Client: The residue that catches my eye on this target is an arginine near the end of its last strand, a positive charge with greasy neighbours on either side. The target is a DUF2642 domain-containing protein from Paenibacillus, and the sequence may be one domain of it: MSFAELLVSFIGRTVEVYFTNNPPIIGELISVESCYFTVQINNTYYYSPPVVVTIVVDQIDYIRVVA
The binder is a nanobody, and this is where it starts: QVQLVESGGGLVQPGGSLRLSCAASGSTFSSKAMGWYRQAPGKQRELVAHIDSGGSTNYADSVKGRFTISRDNAKNTVYLQMNSLKPEDTAVYYCNELDVIITPAGIPYPVPSDSWGQGTQVTVSS

Structure prediction before any mutation:
Amino acid sequence: MSFAELLVSFIGRTVEVYFTNNPPIIGELISVESCYFTVQINNTYYYSPPVVVTIVVDQIDYIRVVA
Amino acid sequence: QVQLVESGGGLVQPGGSLRLSCAASGSTFSSKAMGWYRQAPGKQRELVAHIDSGGSTNYADSVKGRFTISRDNAKNTVYLQMNSLKPEDTAVYYCNELDVIITPAGIPYPVPSDSWGQGTQVTVSS
Repeated sequence: MSFAELLVSFIGRTVEVYFTNNPPIIGELISVESCYFTVQINNTYYYSPPVVVTIVVDQIDYIRVVA
Repeated sequence: QVQLVESGGGLVQPGGSLRLSCAASGSTFSSKAMGWYRQAPGKQRELVAHIDSGGSTNYADSVKGRFTISRDNAKNTVYLQMNSLKPEDTAVYYCNELDVIITPAGIPYPVPSDSWGQGTQVTVSS
């Protein structure tokens, strides 16, 4: 089972995405493709629009799927 | 946010049995992996057992063959049946909804989340 296939089952869950040399990204897993996935980041400020970021699988260390 | 309430602890003689329960208040219990941890005085909290949403179980070597983890999704409850209890099993027992670690090359594995209940005391003494 590929990484993408595993990650698809967690769409809609809160994830913490950890990188070797960058701060982690925390948000909702929105979509999964073979080489990248997207995470929606909701700002801590009320009324701020959410930001969707694209994350390349090759650049991550690991993902923590929050319970 | 989930609330976890452990119960069923008590004082028991060596060789005895206890059944712990953990009630979870949450809408997605059936999709979550659950675990039991324990903490003896002066020691760090340690994994005892976990069970995934599909019912697959894993146990610490120290309890394998004596303890059984199970779940009842209709009641949002996870159980720990503890048989052949020993004094070294004395601890506060906590349940936990587990996070999942996924690496690009590795097999997914569970880790404890930040959501803990108050725990239930188990004392095994003659």
How does it deal with that arginine?

Consultant: The arginine is R64 of the target, and the binder answers it with D99, in CDR3. I number both chains sequentially from their first residue. Predicted interface scores, not laboratory affinities, decide every comparison I give you, and the structures are computed too.

In the starting model, D99 forms a salt bridge with R64, and its side chain also hydrogen-bonds to the backbone of A67. Next to it, binder I101 lies against Y62 and R64. The backbones of V100 and I102 hydrogen-bond with those of V65 and I63, while the I102 side chain sits among F3, F10 and V65. Further along CDR3, P104 rests on F3, V57 and I60, P108 touches L6, and the backbone of P112 hydrogen-bonds to R64. From CDR1, K32 reaches R13 and A67. This design is the first incumbent.

Client: Take I102 in CDR3 first. What does the substitution I102Y do?

Consultant: It scores far below the incumbent, which stays. I102 fills a greasy spot between F3, F10 and V65. With Y102 the model no longer settles on a trustworthy arrangement, so there are no new contacts to read. A plausible reason is that tyrosine is too large and too polar for a space that suits isoleucine.

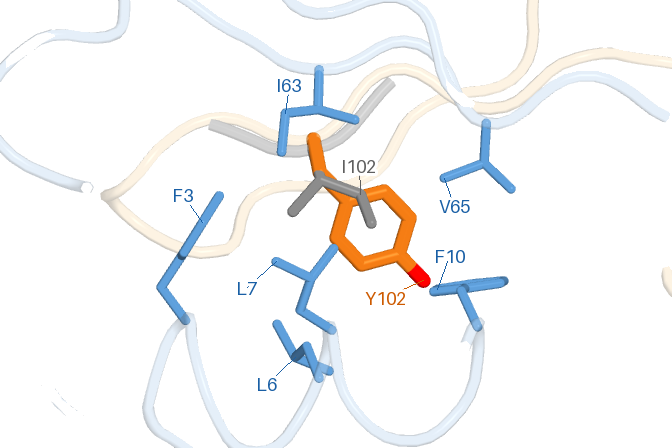
I102Y, with the old side chain in gray, the new one in orange and target residues F3, L6, L7, F10, I63 and V65 in blue. Throughout, dashed lines are the polar contacts of just the one model drawn; only those that persist from model to model count as bonds in the text.

Client: And E97D, at the start of CDR3? That keeps the acid but shortens it.

Consultant: The candidate scores level with the incumbent, so E97 stays. E97 only grazes the target's A67, and D97 has no lasting contact at all. Nearby, K32 moves its hydrogen bond from the backbone of A67 to that of V66 and no longer rests on A67, and D99 loses its bond to the A67 backbone. The contacts don't show why these losses cost nothing overall.

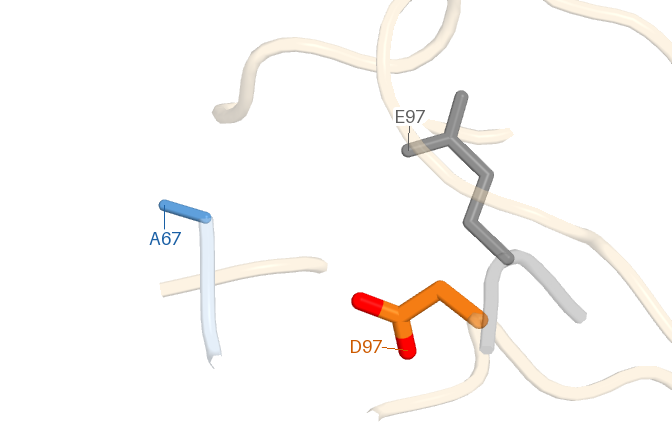
E97D beside target residue A67.

Client: Next, a candidate with two substitutions in CDR3, I102A and S113N.

Consultant: Predicted binding is weaker, and neither change is kept. A102 retains the backbone hydrogen bond with I63 but gives up the side-chain contacts with F3, F10 and V65. N113 just brushes V66 and A67, much as S113 brushes A67. V100 picks up contacts with F10 and V65, and T103 one with Y62. The small alanine probably leaves greasy surface uncovered, but the pair is not separated, so the blame can't be assigned with certainty.

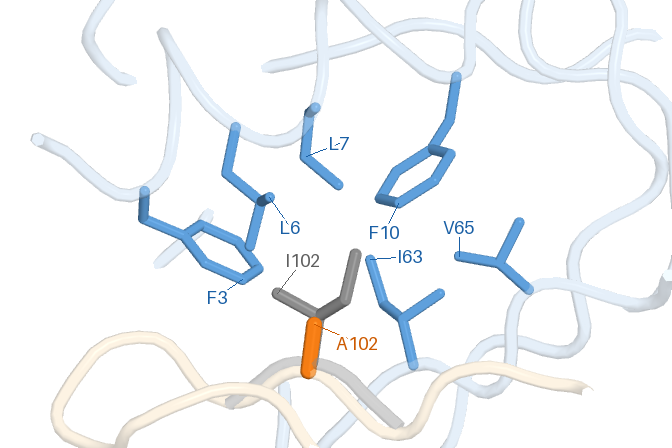
I102A, drawn with target residues F3, L6, L7, F10, I63 and V65.

Client: Back to the arginine's partner. What about D99V?

Consultant: It is predicted to diminish binding severely, and the incumbent holds. D99 gives R64 an opposite charge and also bonds to the backbone of A67. Valine can do neither, which probably explains the drop. The model offers no reliable placement for V99, so its contacts remain unknown.

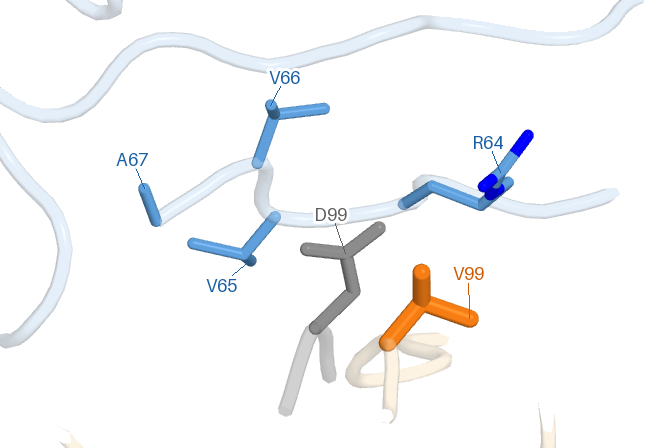
D99V near target residues R64, V65, V66 and A67.

Client: Then CDR1: K32N, a long charged side chain exchanged for a short polar one.

Consultant: This candidate scores above the incumbent and replaces it, so N32 is carried forward. K32 lies against R13 and A67 and bonds to the backbone of A67. N32 still touches A67 but now hydrogen-bonds to R13, and E97 settles against A67 as well. A likely reason is charge: lysine and arginine are both positive, whereas asparagine is neutral and can hydrogen-bond to R13.

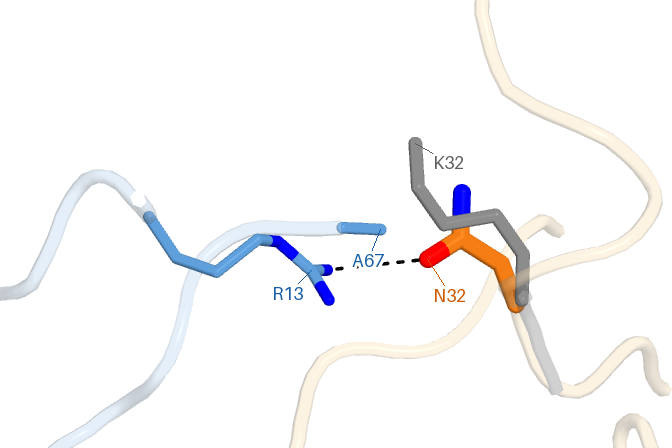
K32N with target residues R13 and A67.

Client: With N32 in place, consider D99Q together with P104L.

Consultant: Predicted binding is far weaker, and both are dropped. The incumbent's D99 pairs with R64, and its P104 covers F3, V57 and I60. Neither new side chain has a dependable position in the model. Glutamine is polar but uncharged, so the salt bridge cannot form, and D99V alone fares just as badly. That makes the loss of the acid a reasonable suspect, though P104L may contribute.

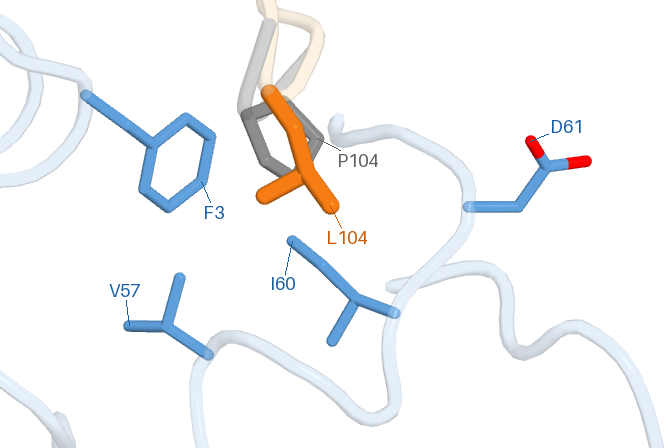
P104L, drawn with target residues F3, V57, I60 and D61.

Client: Another pair, I101Y and P104W, puts two aromatic residues into CDR3.

Consultant: The result falls far below the incumbent, which is unchanged. I101 sits on Y62 and R64, and P104 on F3, V57 and I60. Once both are replaced, the predicted complex is too uncertain to say what Y101 or W104 touches. Added bulk at two contact points is a possible cause, but this candidate can't tell us which substitution matters more.

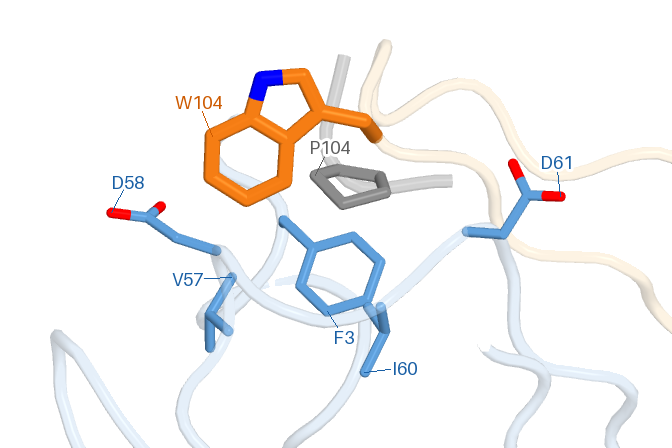
P104W, drawn with target residues F3, V57, D58, I60 and D61.

Client: V111Y, then, towards the end of CDR3?

Consultant: It is predicted to diminish binding, so V111 remains. Oddly, the contact itself grows: V111 scarcely meets R64, while Y111 lies firmly against it. The contacts don't explain the lower score. The extra touch on R64 simply isn't enough to help.

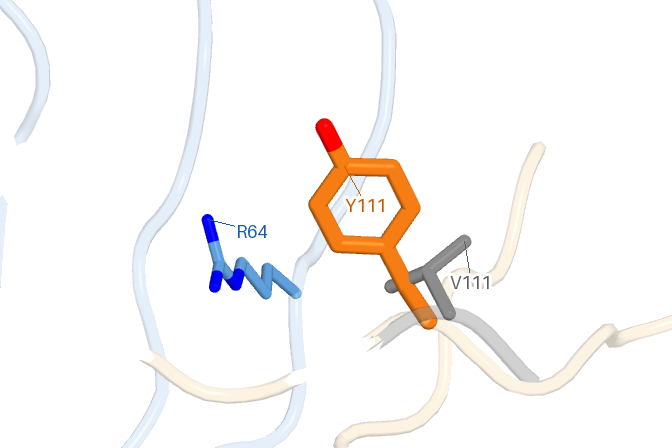
V111Y beside target residue R64.

Client: E97 again, this time as E97W. Remember that E97 now rests on A67.

Consultant: Predicted binding is weaker than the incumbent's, and E97 stays. W97 rests on A67 just as E97 does, so the contact list shows no obvious loss. One inference is that a large, uncharged ring suits this place less well than a small acid, which would fit with E97D costing nothing in the earlier background.

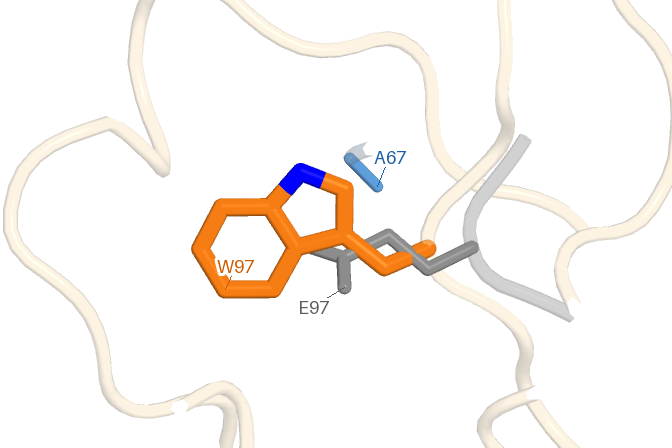
E97W with target residue A67.

Client: What about P108I, further along CDR3?

Consultant: It is predicted to boost binding, and I108 joins N32 in the new incumbent. P108 touches only L6, whereas I108 reaches both L6 and F10. I102 shifts too, gaining L6 and L7 while losing V65, and P104 lets go of F3. Isoleucine's larger greasy side chain probably suits this hydrophobic patch better than proline's compact ring.

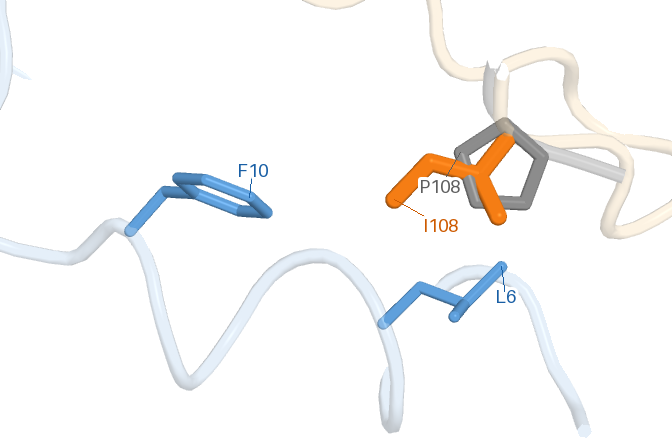
P108I with target residues L6 and F10.

Client: Now I101F, so an aromatic ring at 101 with P104 left alone.

Consultant: It scores far below the incumbent and is not kept. F101 meets the same two residues as I101, namely Y62 and R64, and the only listed loss is the contact between I102 and L7. That looks too small to account for so large a fall. The flat, bulky ring may fit poorly here, which would also agree with the I101Y pair.

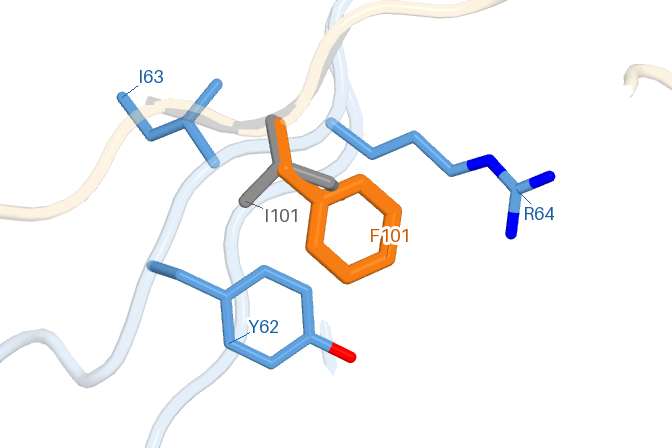
I101F with target residues Y62, I63 and R64.

Client: And I107Y, right beside the new I108?

Consultant: There is no real change in score, so I107 stays. Isoleucine and tyrosine alike only skim L6. A side chain with so little contact probably has little influence.

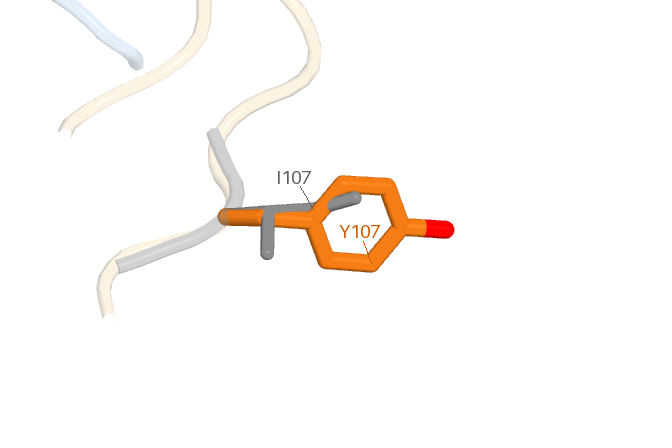
I107Y, with no target residue close enough to be drawn.

Client: Let me trim I108 slightly, with I108V.

Consultant: The candidate matches the incumbent, and I108 is retained. V108 keeps L6 but loses F10, and I102 loses L7. Valine is smaller but just as greasy, which may be why the predictions barely distinguish them.

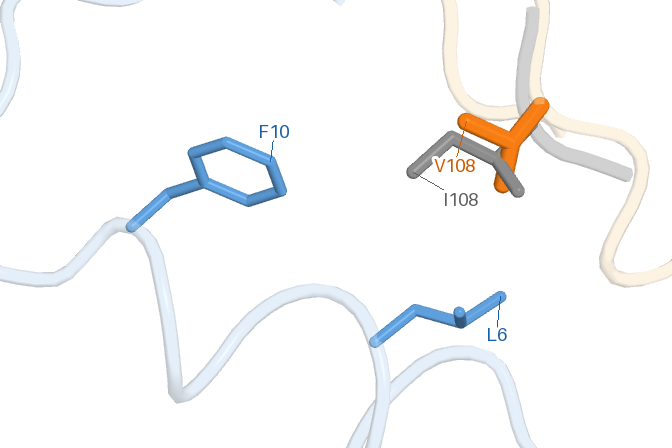
I108V with target residues L6 and F10.

Client: What of D52T, over in CDR2?

Consultant: Predicted binding is about equal, and D52 is kept. Neither D52 nor T52 has a lasting contact with the target, so a neutral result is unsurprising.

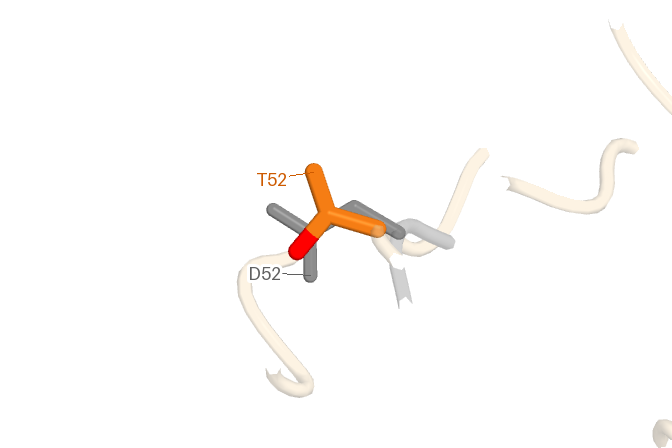
D52T, with no target residue close enough to be drawn.

Client: One more pair in CDR3: G106P with S113T.

Consultant: Predicted binding is stronger, and both substitutions enter the incumbent beside N32 and I108. G106 only grazes M1, F3 and L6, while P106 sits firmly on S2, F3 and L6. T113 lightly meets A67, where S113 has no steady contact. Elsewhere, P104 regains F3 and the backbone of S31 bonds to R13, though the P112 backbone loses its bond to R64. Proline offers more greasy surface than glycine, a likely benefit, but the two changes are never tested apart.

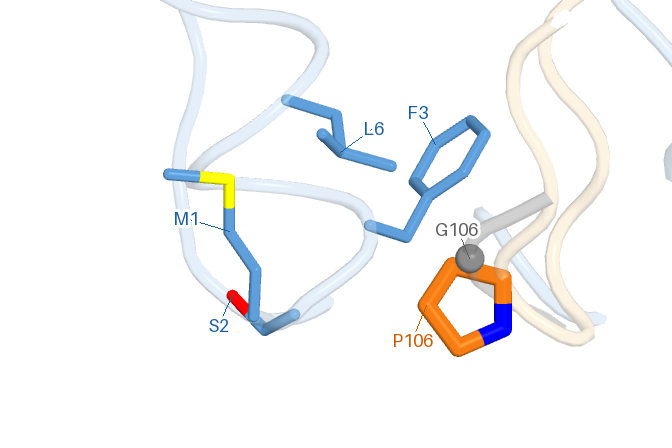
G106P with target residues M1, S2, F3 and L6.

Client: And I108L, which keeps the size but moves the branch?

Consultant: It comes out even with the incumbent, so I108 stays. L108 touches L6 and F10, exactly as I108 does. The two side chains are equally greasy and equal in size, which fits the tie.

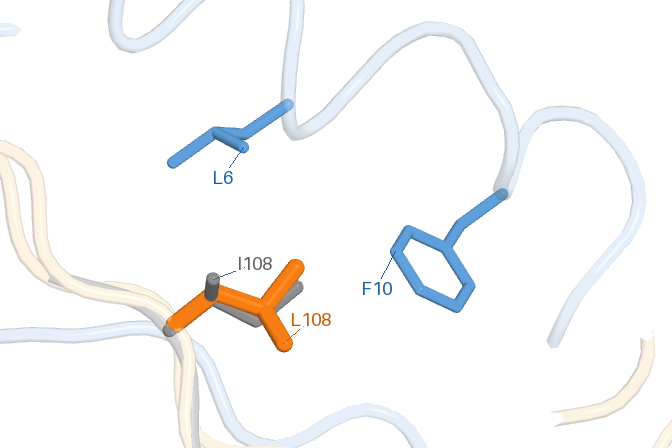
I108L with target residues L6 and F10.

Client: Where does that leave the design?

Consultant: The best design overall carries K32N, G106P, P108I and S113T, and it scores far above the start, with a confidently predicted interface. Whether it binds in reality is unknown. The full sequence is: QVQLVESGGGLVQPGGSLRLSCAASGSTFSSNAMGWYRQAPGKQRELVAHIDSGGSTNYADSVKGRFTISRDNAKNTVYLQMNSLKPEDTAVYYCNELDVIITPAPIIYPVPTDSWGQGTQVTVSS

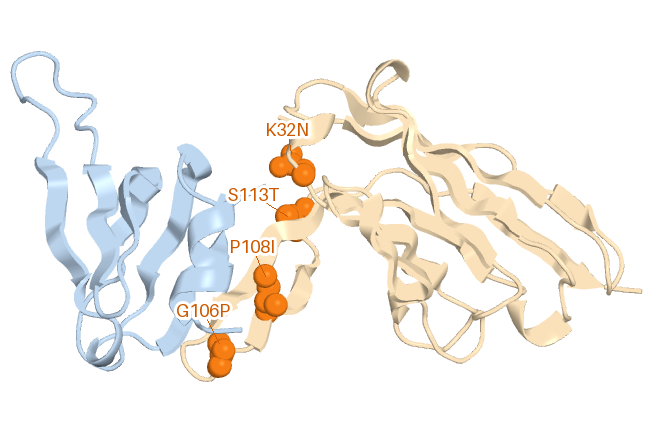
The whole final complex, with the target in pale blue, the binder in pale orange and the side chains that differ from the start as orange spheres.

Client: So what does this target want from a binder?

Consultant: The predictions favor an acid facing R64. D99 fills that role, and both candidates without it fall far behind, though one also changes P104. Beside it, I101 should stay aliphatic and not become aromatic: phenylalanine alone does badly, and so does tyrosine when paired with P104W.

The greasy patch of F3, L6, L7 and F10 wants hydrophobic side chains of moderate size. At 102, isoleucine is favored. Tyrosine fares far worse, and alanine also loses ground, though alongside S113N. At 108, isoleucine improves on proline, while valine and leucine do equally well. Proline at 106 looks useful, but it shares its gain with S113T. P104 covers F3, V57 and I60 and is best left alone for now, since its replacements are only tested in pairs.

Near R13 and A67, a short neutral asparagine at 32 is preferred to lysine. At 97, keep a small acid and avoid tryptophan. Avoid tyrosine at 111 as well, even though it gains contact with R64: more contact does not guarantee a better score. Positions 52 and 107 have little grip on the target, and the one substitution tried at each makes no real difference.